Tuning an antibody Fv against a heavy-metal-associated domain

The target is a heavy-metal-associated domain-containing protein from Pseudomonadota: MRRRQMQLRLKIDGMHCGGCSRSVQNVLSKVANVDSANVDLATGQAIVTAADTVDAAALIAAVEDAGYDASVLPSQ

The starting Fv, with its heavy chain (HC) and light chain (LC) each numbered sequentially, is: VH: EVQLQQSGPELVKPGASVKVSCKASGYDFTSGGMYWVKQNHGESLEWIAYIVPREDLSFYNQKFQGKATVTLDKSSSTAFMHLNSLTSEDSAVYYCARKEKHSTFWGQGTLVTVSA VL: QAVVTQESALTTSPGETVTLTCRSSTGAVTTSDPANWVQEKPDHLFSGLIGVTSNRAPGVPARFSGSLTGDKAVLTITGAQTEDEAIYFCALWYRGHRVFGGGTKLTVL

Computed backbone of the complex, before any changes:
């Protein structure tokens, strides 16, 4: 069976500028099994498109390593 | 102020299991993630797992998948790491380390010695 | 598959500036590869020094600074002191993995 994709929504605290959101987008995009990450500074949210094997803790760790806080938002 | 107090040294036989505890104090246990780290004989360091207390999520180094299991008890602000099926290769000092915004705070280490 | 490489040992003297490097086998270390620096003093005493490549942890002396130089992360100690004799580890985040370097033993004579 080929790779399945899913989306995860993250709440990102501590972003106050465009540079901040780009930094978060960059570290999220480098996490294993992530296809893309889109960060919205206005809402403080990220949408991560990834394989269904992606590790949510790794996404949180990436954001924290960039200097911000993250939590997983419920599915819509 | 932040303190991570780990359980005492363990001397165990091959094939046994061990559970290392890490009691946190001086901060909100859910305010950041926690690492587990192995320090090998040659003093090299390997991360084992990351646990996110707020989400009760964990992420493992693939090398330690099946060897280590990390858990937590929010009510006692304590994290645990269980190592199974011990061999001499597992003899090491194990640390918990708390991630805070721009720092890490480390426990004192737990020596695990696996001896026949 | 990342290997993080540090000098195995460096010797300096009190008052001198010393630079420790942290190189990745997978390419240049950039702002997208946050670096952490950790100090180990005798009896396995670990202290976090630098996070997010350049941010000093609270209480860390100003003589410690982190930066990116060329293709690598760098820890600089400006005006080394005898108590800075320690082992310094860098860790790089790489694709969901935290990878430690082998550590640099700094001797201050």
């Amino acid at each position: 069976m080929r790779r399945r994709q899913m989306q995860l929504r993250l709440k990102i605290d501590g972003m106050h500028c465009g540079g901040c959101s780009r930094s978060v987008q960059n570290v999220l995009s480098k996490v294993a099994n992530v296809d893309s990450a889109n960060v919205d500074l206005a809402t403080g949210q990220a949408i991560v498109t990834a394989a269904d094997t992606v590790d949510a803790a790794a996404l949180i760790a990436a954001v924290e390593d960039a200097g911000y806080d993250a939590s997983v938002l419920p599915s819509q | 102020e932040v303190q991570l107090q780990q359980s005492g040294p363990e001397l165990v036989k091959p094939g046994a299991s061990v559970k290392v505890s890490c009691k946190a104090s001086g901060y909100d246990f859910t305010s950041g993630g926690m690492y587990w780290v192995k320090q090998n004989h040659g003093e090299s360091l390997e991360w084992i797992a990351y646990i996110v207390p707020r989400e009760d999520l964990s992420f493992y180094n693939q090398k330690f998948q099946g060897k280590a299991t990390v858990t937590l008890d929010k009510s006692s602000s304590t994290a645990f790491m269980h190592l199974n099926s011990l061999t001499s290769e597992d003899s090491a000092v194990y640390y918990c380390a708390r991630k805070e915004k721009h720092s890490t705070f480390w426990g004192q280490g737990t020596l695990v010695t696996v001896s026949a | 598959q990342a290997v993080v490489t540090q000098e195995s040992a460096l010797t300096t003297s009190p008052g001198e500036t010393v630079t420790l490097t942290c190189r990745s086998s997978t390419g240049a270390v950039t702002t997208s590869d946050p670096a952490n620096w950790v100090q180990e003093k005798p009896d396995h005493l670990f202290s976090g020094l630098i996070g997010v490549t350049s941010n000093r942890a609270p209480g860390v002396p100003a003589r410690f600074s982190g930066s990116l130089t060329g293709d690598k992360a760098v820890l600089t100690i400006t005006g080394a002191q005898t108590e800075d004799e320690a082992i310094y580890f860098c860790a790089l985040w790489y694709r969901g993995h935290r990878v430690f370097g082998g550590g640099t033993k700094l001797t201050v004579l």

All structures and binding changes here are computer predictions, not laboratory measurements.

Trial 1 combines HC Gly32Ala with LC Val52Ala. The glycine only grazes target Glu64, while the valine rests against target Ala66. Relative to the starting design, the pair makes the Fv a better predicted binder, and both mutations enter the working design. HC Ala32 has no lasting contact, and LC Ala52 still meets Ala66. LC Pro34 and LC Trp93 gain packing on target Ala66 and Val27 respectively, though HC Lys99 loses its salt bridge to target Asp65 and HC Val52 leaves target Ala57. A smaller side chain at LC 52 may let the light chain settle closer, but neither mutation can be credited separately.

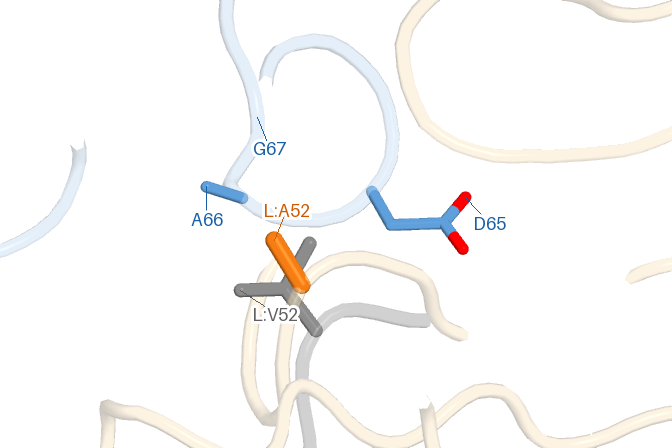
LC Val52Ala beside target Asp65, Ala66 and Gly67, with the old side chain gray, the new one orange and target residues blue. In every panel, a dashed line is a polar contact in that particular model; only those that persist from model to model count as bonds in the text.

Trial 2 is HC Leu57Pro, in CDR-H2, where the leucine packs against target Ala56 and Ala57. Predicted affinity decreases relative to the working design. Proline only brushes Ala57, although HC Val52 regains contact there. Proline probably gives up the leucine's packing without offering a polar group in exchange, and its ring may constrain the loop.

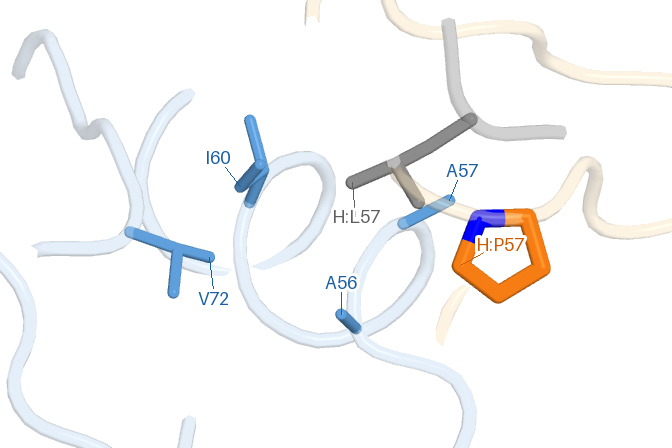
HC Leu57Pro with target Ala56, Ala57, Ile60 and Val72.

Trial 3 pairs HC Tyr50Lys with HC Leu57Ile. The tyrosine lies on target Ala61 and hydrogen-bonds to target Glu64, and the leucine covers target Ala56 and Ala57. The mutations severely compromise predicted affinity. No reliable binding arrangement emerges, so there are no new contacts to inspect. Replacing a rigid ring with a flexible, charged chain is a plausible cause, but isoleucine's share is unknown.

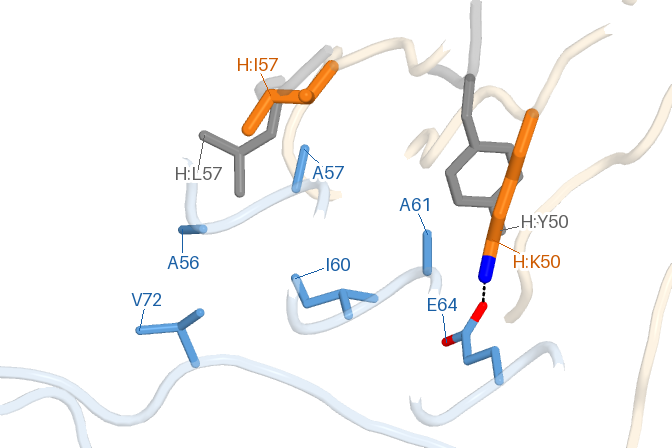
HC Tyr50Lys and HC Leu57Ile with target Ala56, Ala57, Ala61 and Glu64.

Trial 4 shortens an acidic CDR-H2 side chain through HC Glu55Asp. The glutamate touches target Ser71 and hydrogen-bonds to the backbone of target Val72. Taken on its own, the change appears to be binding-neutral in the model, and the working design keeps glutamate. Aspartate packs on Val72 without the hydrogen bond. Meanwhile, HC Lys99 recovers its salt bridge to target Asp65 and HC Val52 meets target Ala57, which may offset the loss.

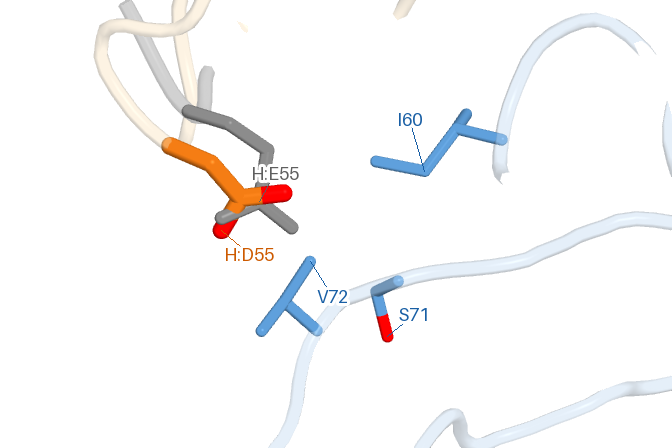
HC Glu55Asp with target Ile60, Ser71 and Val72.

Trial 5 moves to CDR-H3 with HC Lys99Tyr, replacing a lysine that lies against target Glu64. The mutation seems to diminish predicted affinity. Tyrosine packs on target Glu64 and Asp65 and hydrogen-bonds to the Glu64 backbone, so the contacts alone do not explain the decline. A positive charge may be worth more beside these two acids, even without a steady salt bridge.

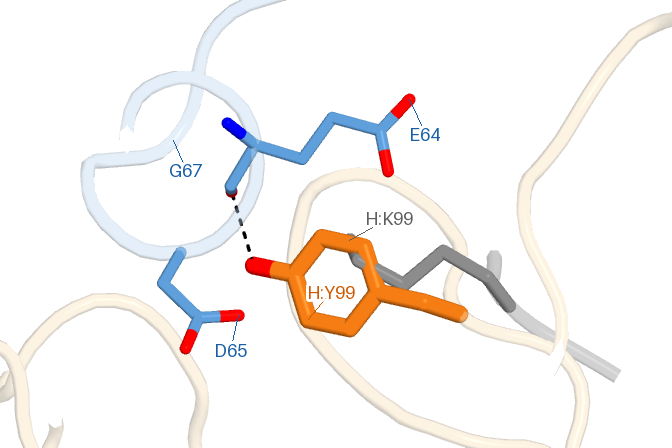
HC Lys99Tyr with target Glu64, Asp65 and Gly67.

Trial 6 combines HC Lys99Tyr with LC Gly96Ala. The lysine contacts target Glu64, while the CDR-L3 glycine has no regular partner. The predicted consequence is weaker binding than the working design's. Tyrosine makes the same contacts as before, and the alanine just reaches target Ala32. LC Trp93 trades target Val27 and Lys30 for Ala61, and HC Leu57 slips off target Ala57. The tyrosine could account for the decline, and the added methyl group does not rescue it.

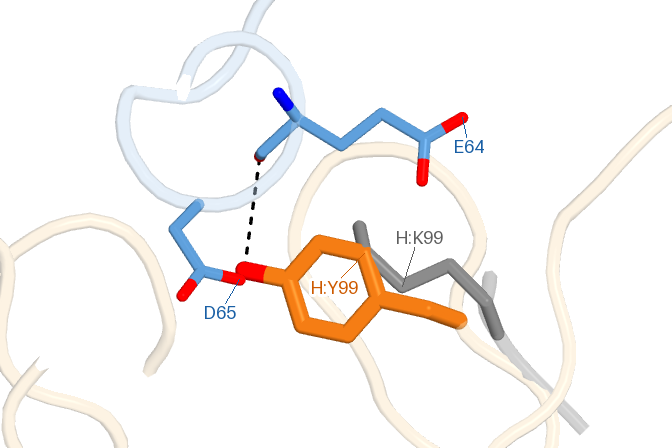
HC Lys99Tyr with target Glu64 and Asp65.

Trial 7 joins HC Glu55His to LC Arg98Ile. The glutamate contacts target Ser71 and the Val72 backbone, and the arginine forms a salt bridge with target Asp65. Relative to the working design, this Fv is a poorer predicted binder. Histidine keeps the backbone hydrogen bond, but isoleucine hardly reaches Asp65, which now pairs with HC Lys99. Losing the arginine's charge is a reasonable suspect, though the histidine may also contribute.

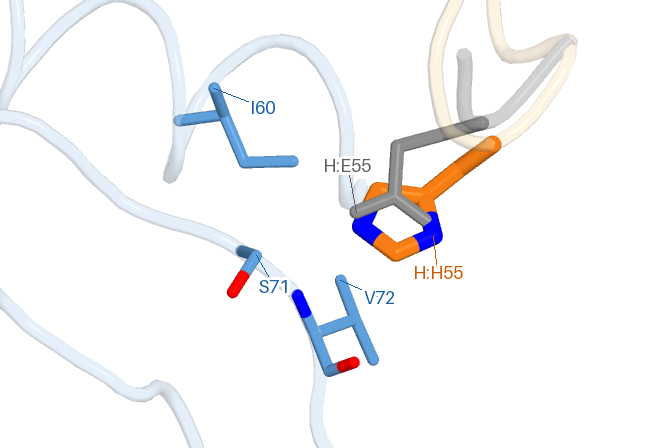
HC Glu55His with target Ile60, Ser71 and Val72.

Trial 8 is HC Tyr50His, exchanging the ring that packs on target Ala61 and hydrogen-bonds to target Glu64. Predicted affinity decreases sharply against the working design. Histidine still touches Ala61, but the hydrogen bond is gone, and LC Trp93 loses target Val27. A ring alone seems insufficient here, probably because it takes tyrosine's length and hydroxyl to reach the carboxylate.

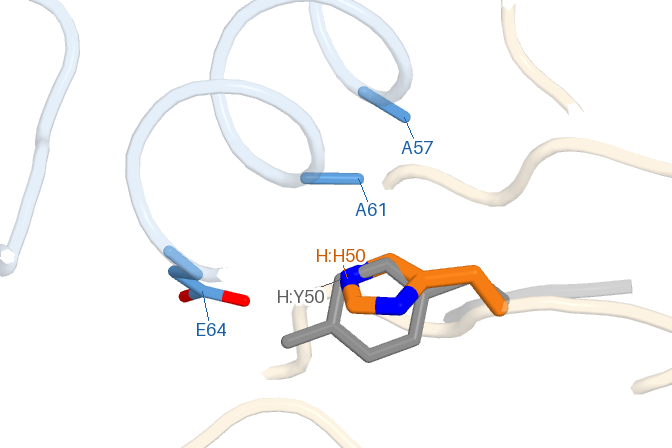
HC Tyr50His with target Ala57, Ala61 and Glu64.

Trial 9 reverses a charge with HC Glu55Arg, where the glutamate meets target Ser71 and the backbone of Val72. The mutation greatly compromises predicted affinity, and the model finds no convincing placement for the Fv. Arginine may be too long for this spot, and its side chain cannot accept a backbone hydrogen bond as a carboxylate can.

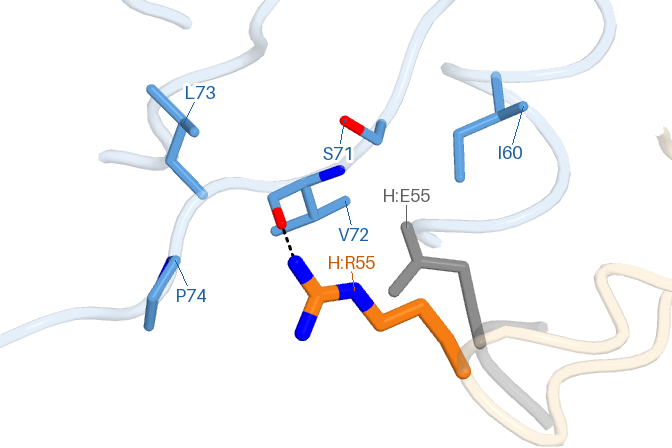
HC Glu55Arg with target Ile60, Ser71, Val72, Leu73 and Pro74.

Trial 10 is LC Asp33Ser, at the CDR-L1 residue that forms a salt bridge with target Lys30. By itself, it appears to disfavor binding strongly in the prediction, leaving no trustworthy model of the complex. Serine is short and uncharged, so the likely cause is the loss of a charge pair that helps position the light chain.

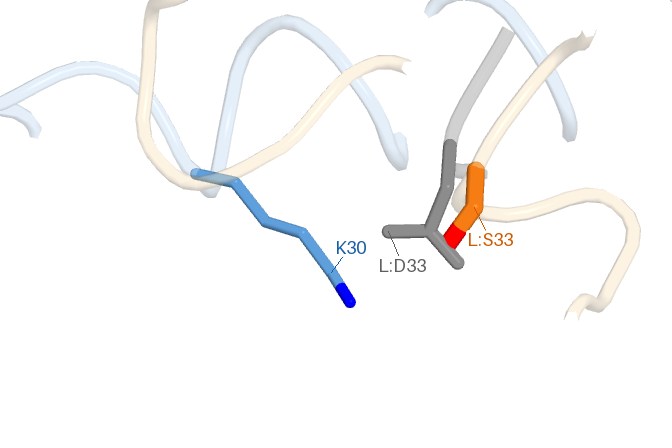
LC Asp33Ser with target Lys30.

Trial 11 combines HC Lys99Tyr with LC Ser32Asp. The lysine touches target Glu64, while the serine hydrogen-bonds to target Asn26 and rests on target Lys30. Together they seem to diminish predicted affinity. Tyrosine again bonds to the Glu64 backbone, and aspartate keeps the Asn26 bond while adding a salt bridge to Lys30. Since the tyrosine is unfavorable alone, the aspartate's own effect is unclear, but its new charge pair does not make up the deficit.

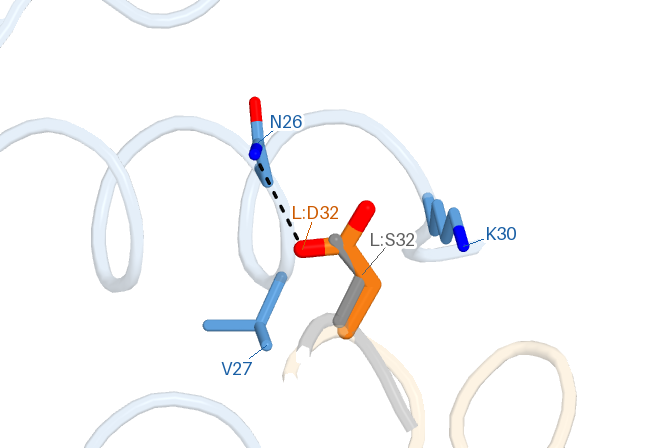
LC Ser32Asp with target Asn26, Val27 and Lys30.

Trial 12 is HC Leu57Ser, replacing the leucine that packs on target Ala56 and Ala57. The predicted consequence is strengthened binding, and the serine joins the working design. It hydrogen-bonds to the backbone of both alanines and still packs on Ala57. HC Val52 also gains packing on Ala57, and HC Glu55 on target Val72. The alanines lie at the start of a helix, where backbone NH groups lack their usual partners. A small hydroxyl can probably satisfy them as neither leucine nor proline could.

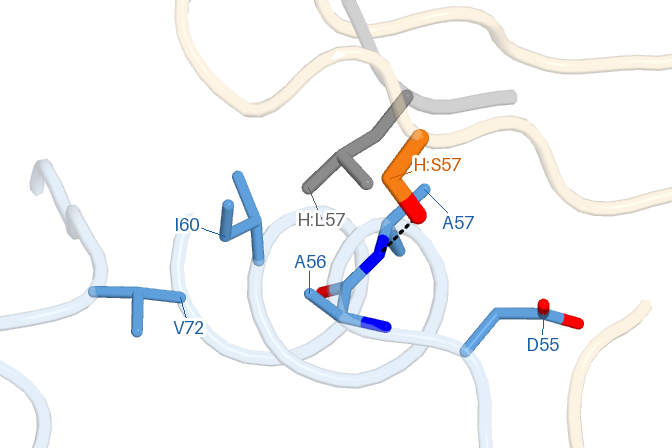
HC Leu57Ser with target Asp55, Ala56, Ala57, Ile60 and Val72.

Trial 13 pairs HC Tyr50Leu with HC Ser57Met. The tyrosine engages target Ala61 and Glu64, and the serine bonds to the backbone of target Ala56 and Ala57. Relative to the updated working design, the pair makes the Fv a much poorer predicted binder, with no dependable docked structure. Both hydroxyls are removed, so lost hydrogen bonds are a likely reason, although the damage cannot be divided between the two.

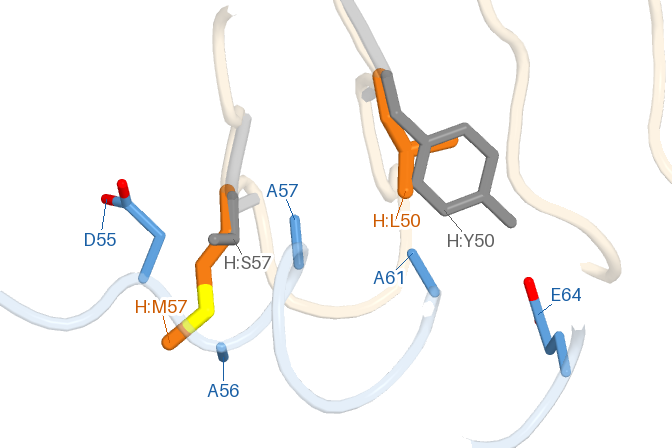
HC Tyr50Leu and HC Ser57Met, laid onto the earlier design's pose, with target Ala56, Ala57, Ala61 and Glu64.

Trial 14 combines HC Ser58Asp with LC Ser32Asn. The HC serine skims target Asp55 and Ala57, and the LC serine now contacts only target Lys30. Predicted affinity decreases relative to the working design. The asparagine leaves Lys30 to hydrogen-bond with target Asn26, while the aspartate sits close to target Asp55. Repulsion between the two acids is plausible, but is not separated from the asparagine's effect.

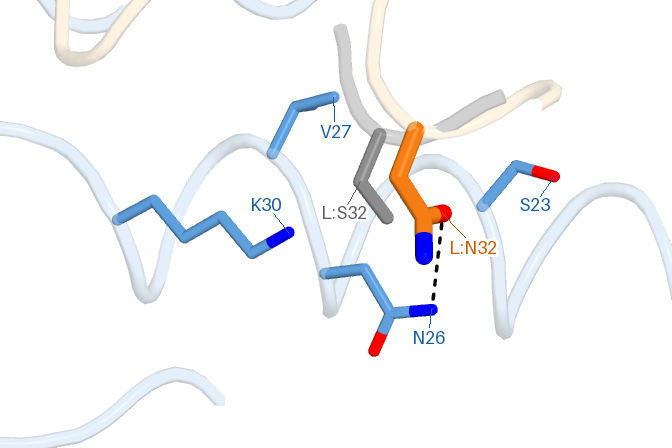
LC Ser32Asn with target Ser23, Asn26, Val27 and Lys30.

Trial 15 revisits HC Glu55Asp, now with HC Ser57 nearby. Here the glutamate packs on target Ile60 and Val72 and bonds to the Val72 backbone. The mutation compromises predicted affinity. Aspartate makes only glancing contact with either residue, and HC Ser57 loses both its bond and its packing to target Ala57. The two positions seem coupled, which would explain why a shortening tolerated beside leucine is costly beside serine.

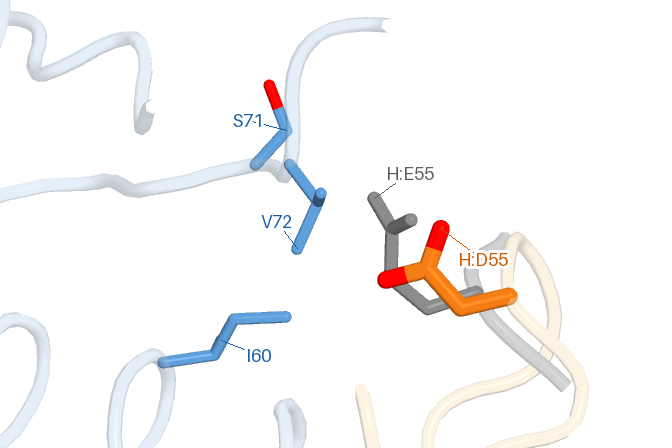
HC Glu55Asp with target Ile60, Ser71 and Val72.

Trial 16 is LC Ala52Lys, at the CDR-L2 residue resting on target Ala66. Taken alone, it appears to disfavor binding heavily in the model. Lysine touches target Ala66 and Gly67 and hydrogen-bonds to target Tyr68, while HC Ser57 stops packing on target Ala57. The added contacts do not explain so large a drop. Perhaps fitting a long, charged chain here disturbs the seating of the whole Fv.

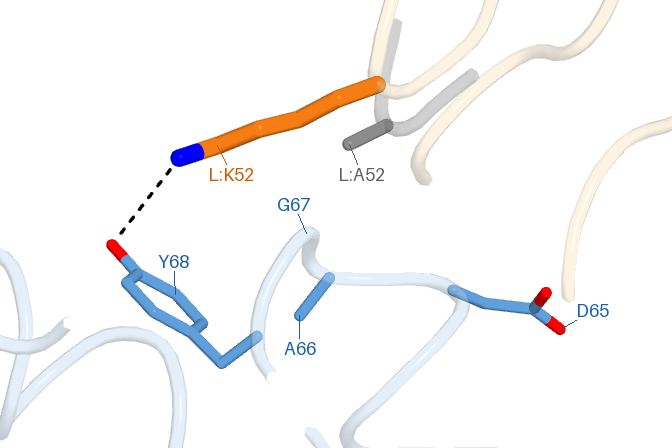
LC Ala52Lys with target Asp65, Ala66, Gly67 and Tyr68.

Trial 17 combines LC Ser32Thr with LC Arg95Phe. The serine rests on target Lys30, and the arginine lightly touches target Lys30 and Ala32. The pair seems to diminish predicted affinity. Threonine packs on target Asn26 and hydrogen-bonds to Lys30, while phenylalanine merely grazes Lys30. These contacts offer no clear reason, and either mutation could be responsible.

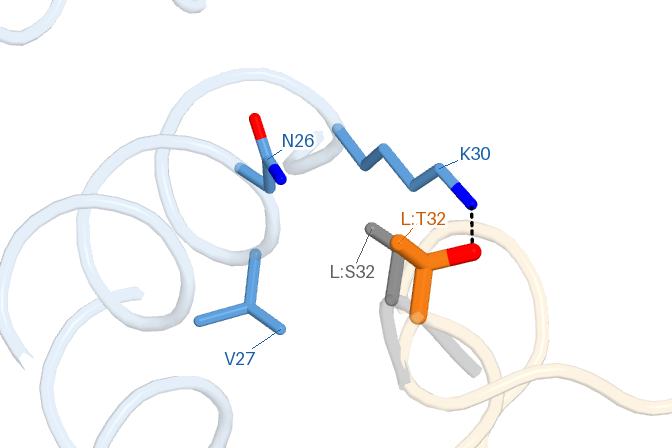
LC Ser32Thr with target Asn26, Val27 and Lys30.

Trial 18 is HC Glu55Tyr, replacing the glutamate that packs on target Ile60 and Val72 and bonds to the Val72 backbone. The predicted consequence is weakened binding. Tyrosine keeps all of these contacts and adds target Ser71, so lost contacts are not the explanation. Glutamate's particular combination of charge and reach may matter more.

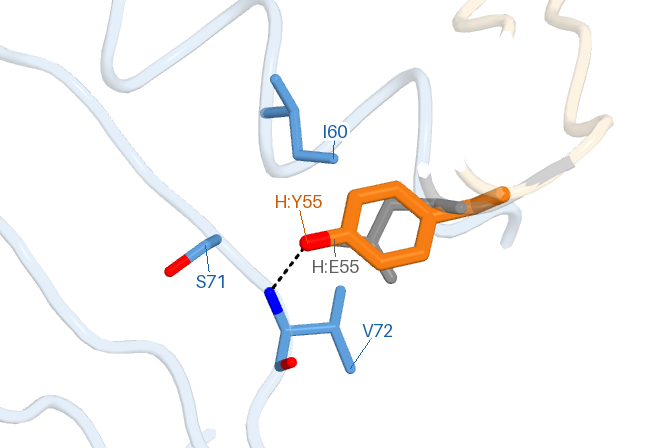
HC Glu55Tyr with target Ile60, Ser71 and Val72.

The best design is the one from trial 12, carrying HC Gly32Ala, HC Leu57Ser and LC Val52Ala. It is predicted to bind far better than the starting Fv, though confidence in its modelled interface is only moderate.

Its sequences are: VH: EVQLQQSGPELVKPGASVKVSCKASGYDFTSAGMYWVKQNHGESLEWIAYIVPREDSSFYNQKFQGKATVTLDKSSSTAFMHLNSLTSEDSAVYYCARKEKHSTFWGQGTLVTVSA VL: QAVVTQESALTTSPGETVTLTCRSSTGAVTTSDPANWVQEKPDHLFSGLIGATSNRAPGVPARFSGSLTGDKAVLTITGAQTEDEAIYFCALWYRGHRVFGGGTKLTVL

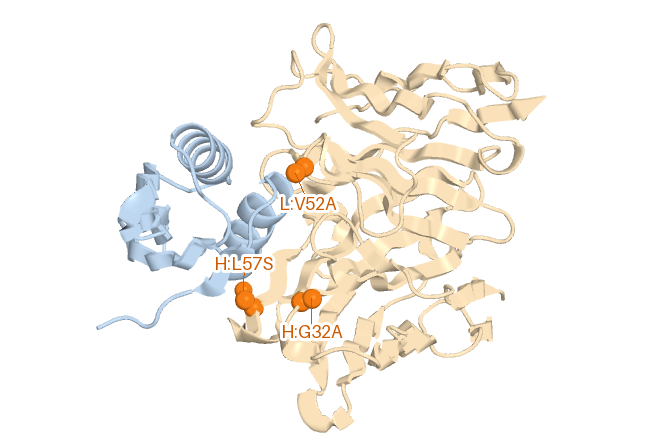
The final complex, with the target pale blue, the binder pale orange and side chains that differ from the start shown as orange spheres.

Against this target, the predictions favor well-placed polar groups around an alanine-rich helix. In CDR-H2, that means tyrosine at HC 50 to span target Ala61 and Glu64, glutamate at HC 55 to reach the target Val72 backbone, and serine at HC 57 for the backbone of target Ala56 and Ala57. They also favor complementary charges: aspartate at LC 33 for target Lys30, lysine at HC 99 near target Glu64 and, less certainly, arginine at LC 98 for target Asp65. A small residue appears to suit LC 52, opposite target Ala66. HC Val52, HC Phe59, LC Pro34 and LC Trp93 supply nonpolar packing, though none is tested by mutation.

The predictions argue most strongly against replacing HC Tyr50 or LC Asp33, and against long, positive side chains at HC 55 or LC 52. They also disfavor proline at HC 57, tyrosine at HC 55 or HC 99, and possibly an acid at HC 58 beside target Asp55. Extra contacts alone are a poor guide, since several variants gain them while losing predicted affinity.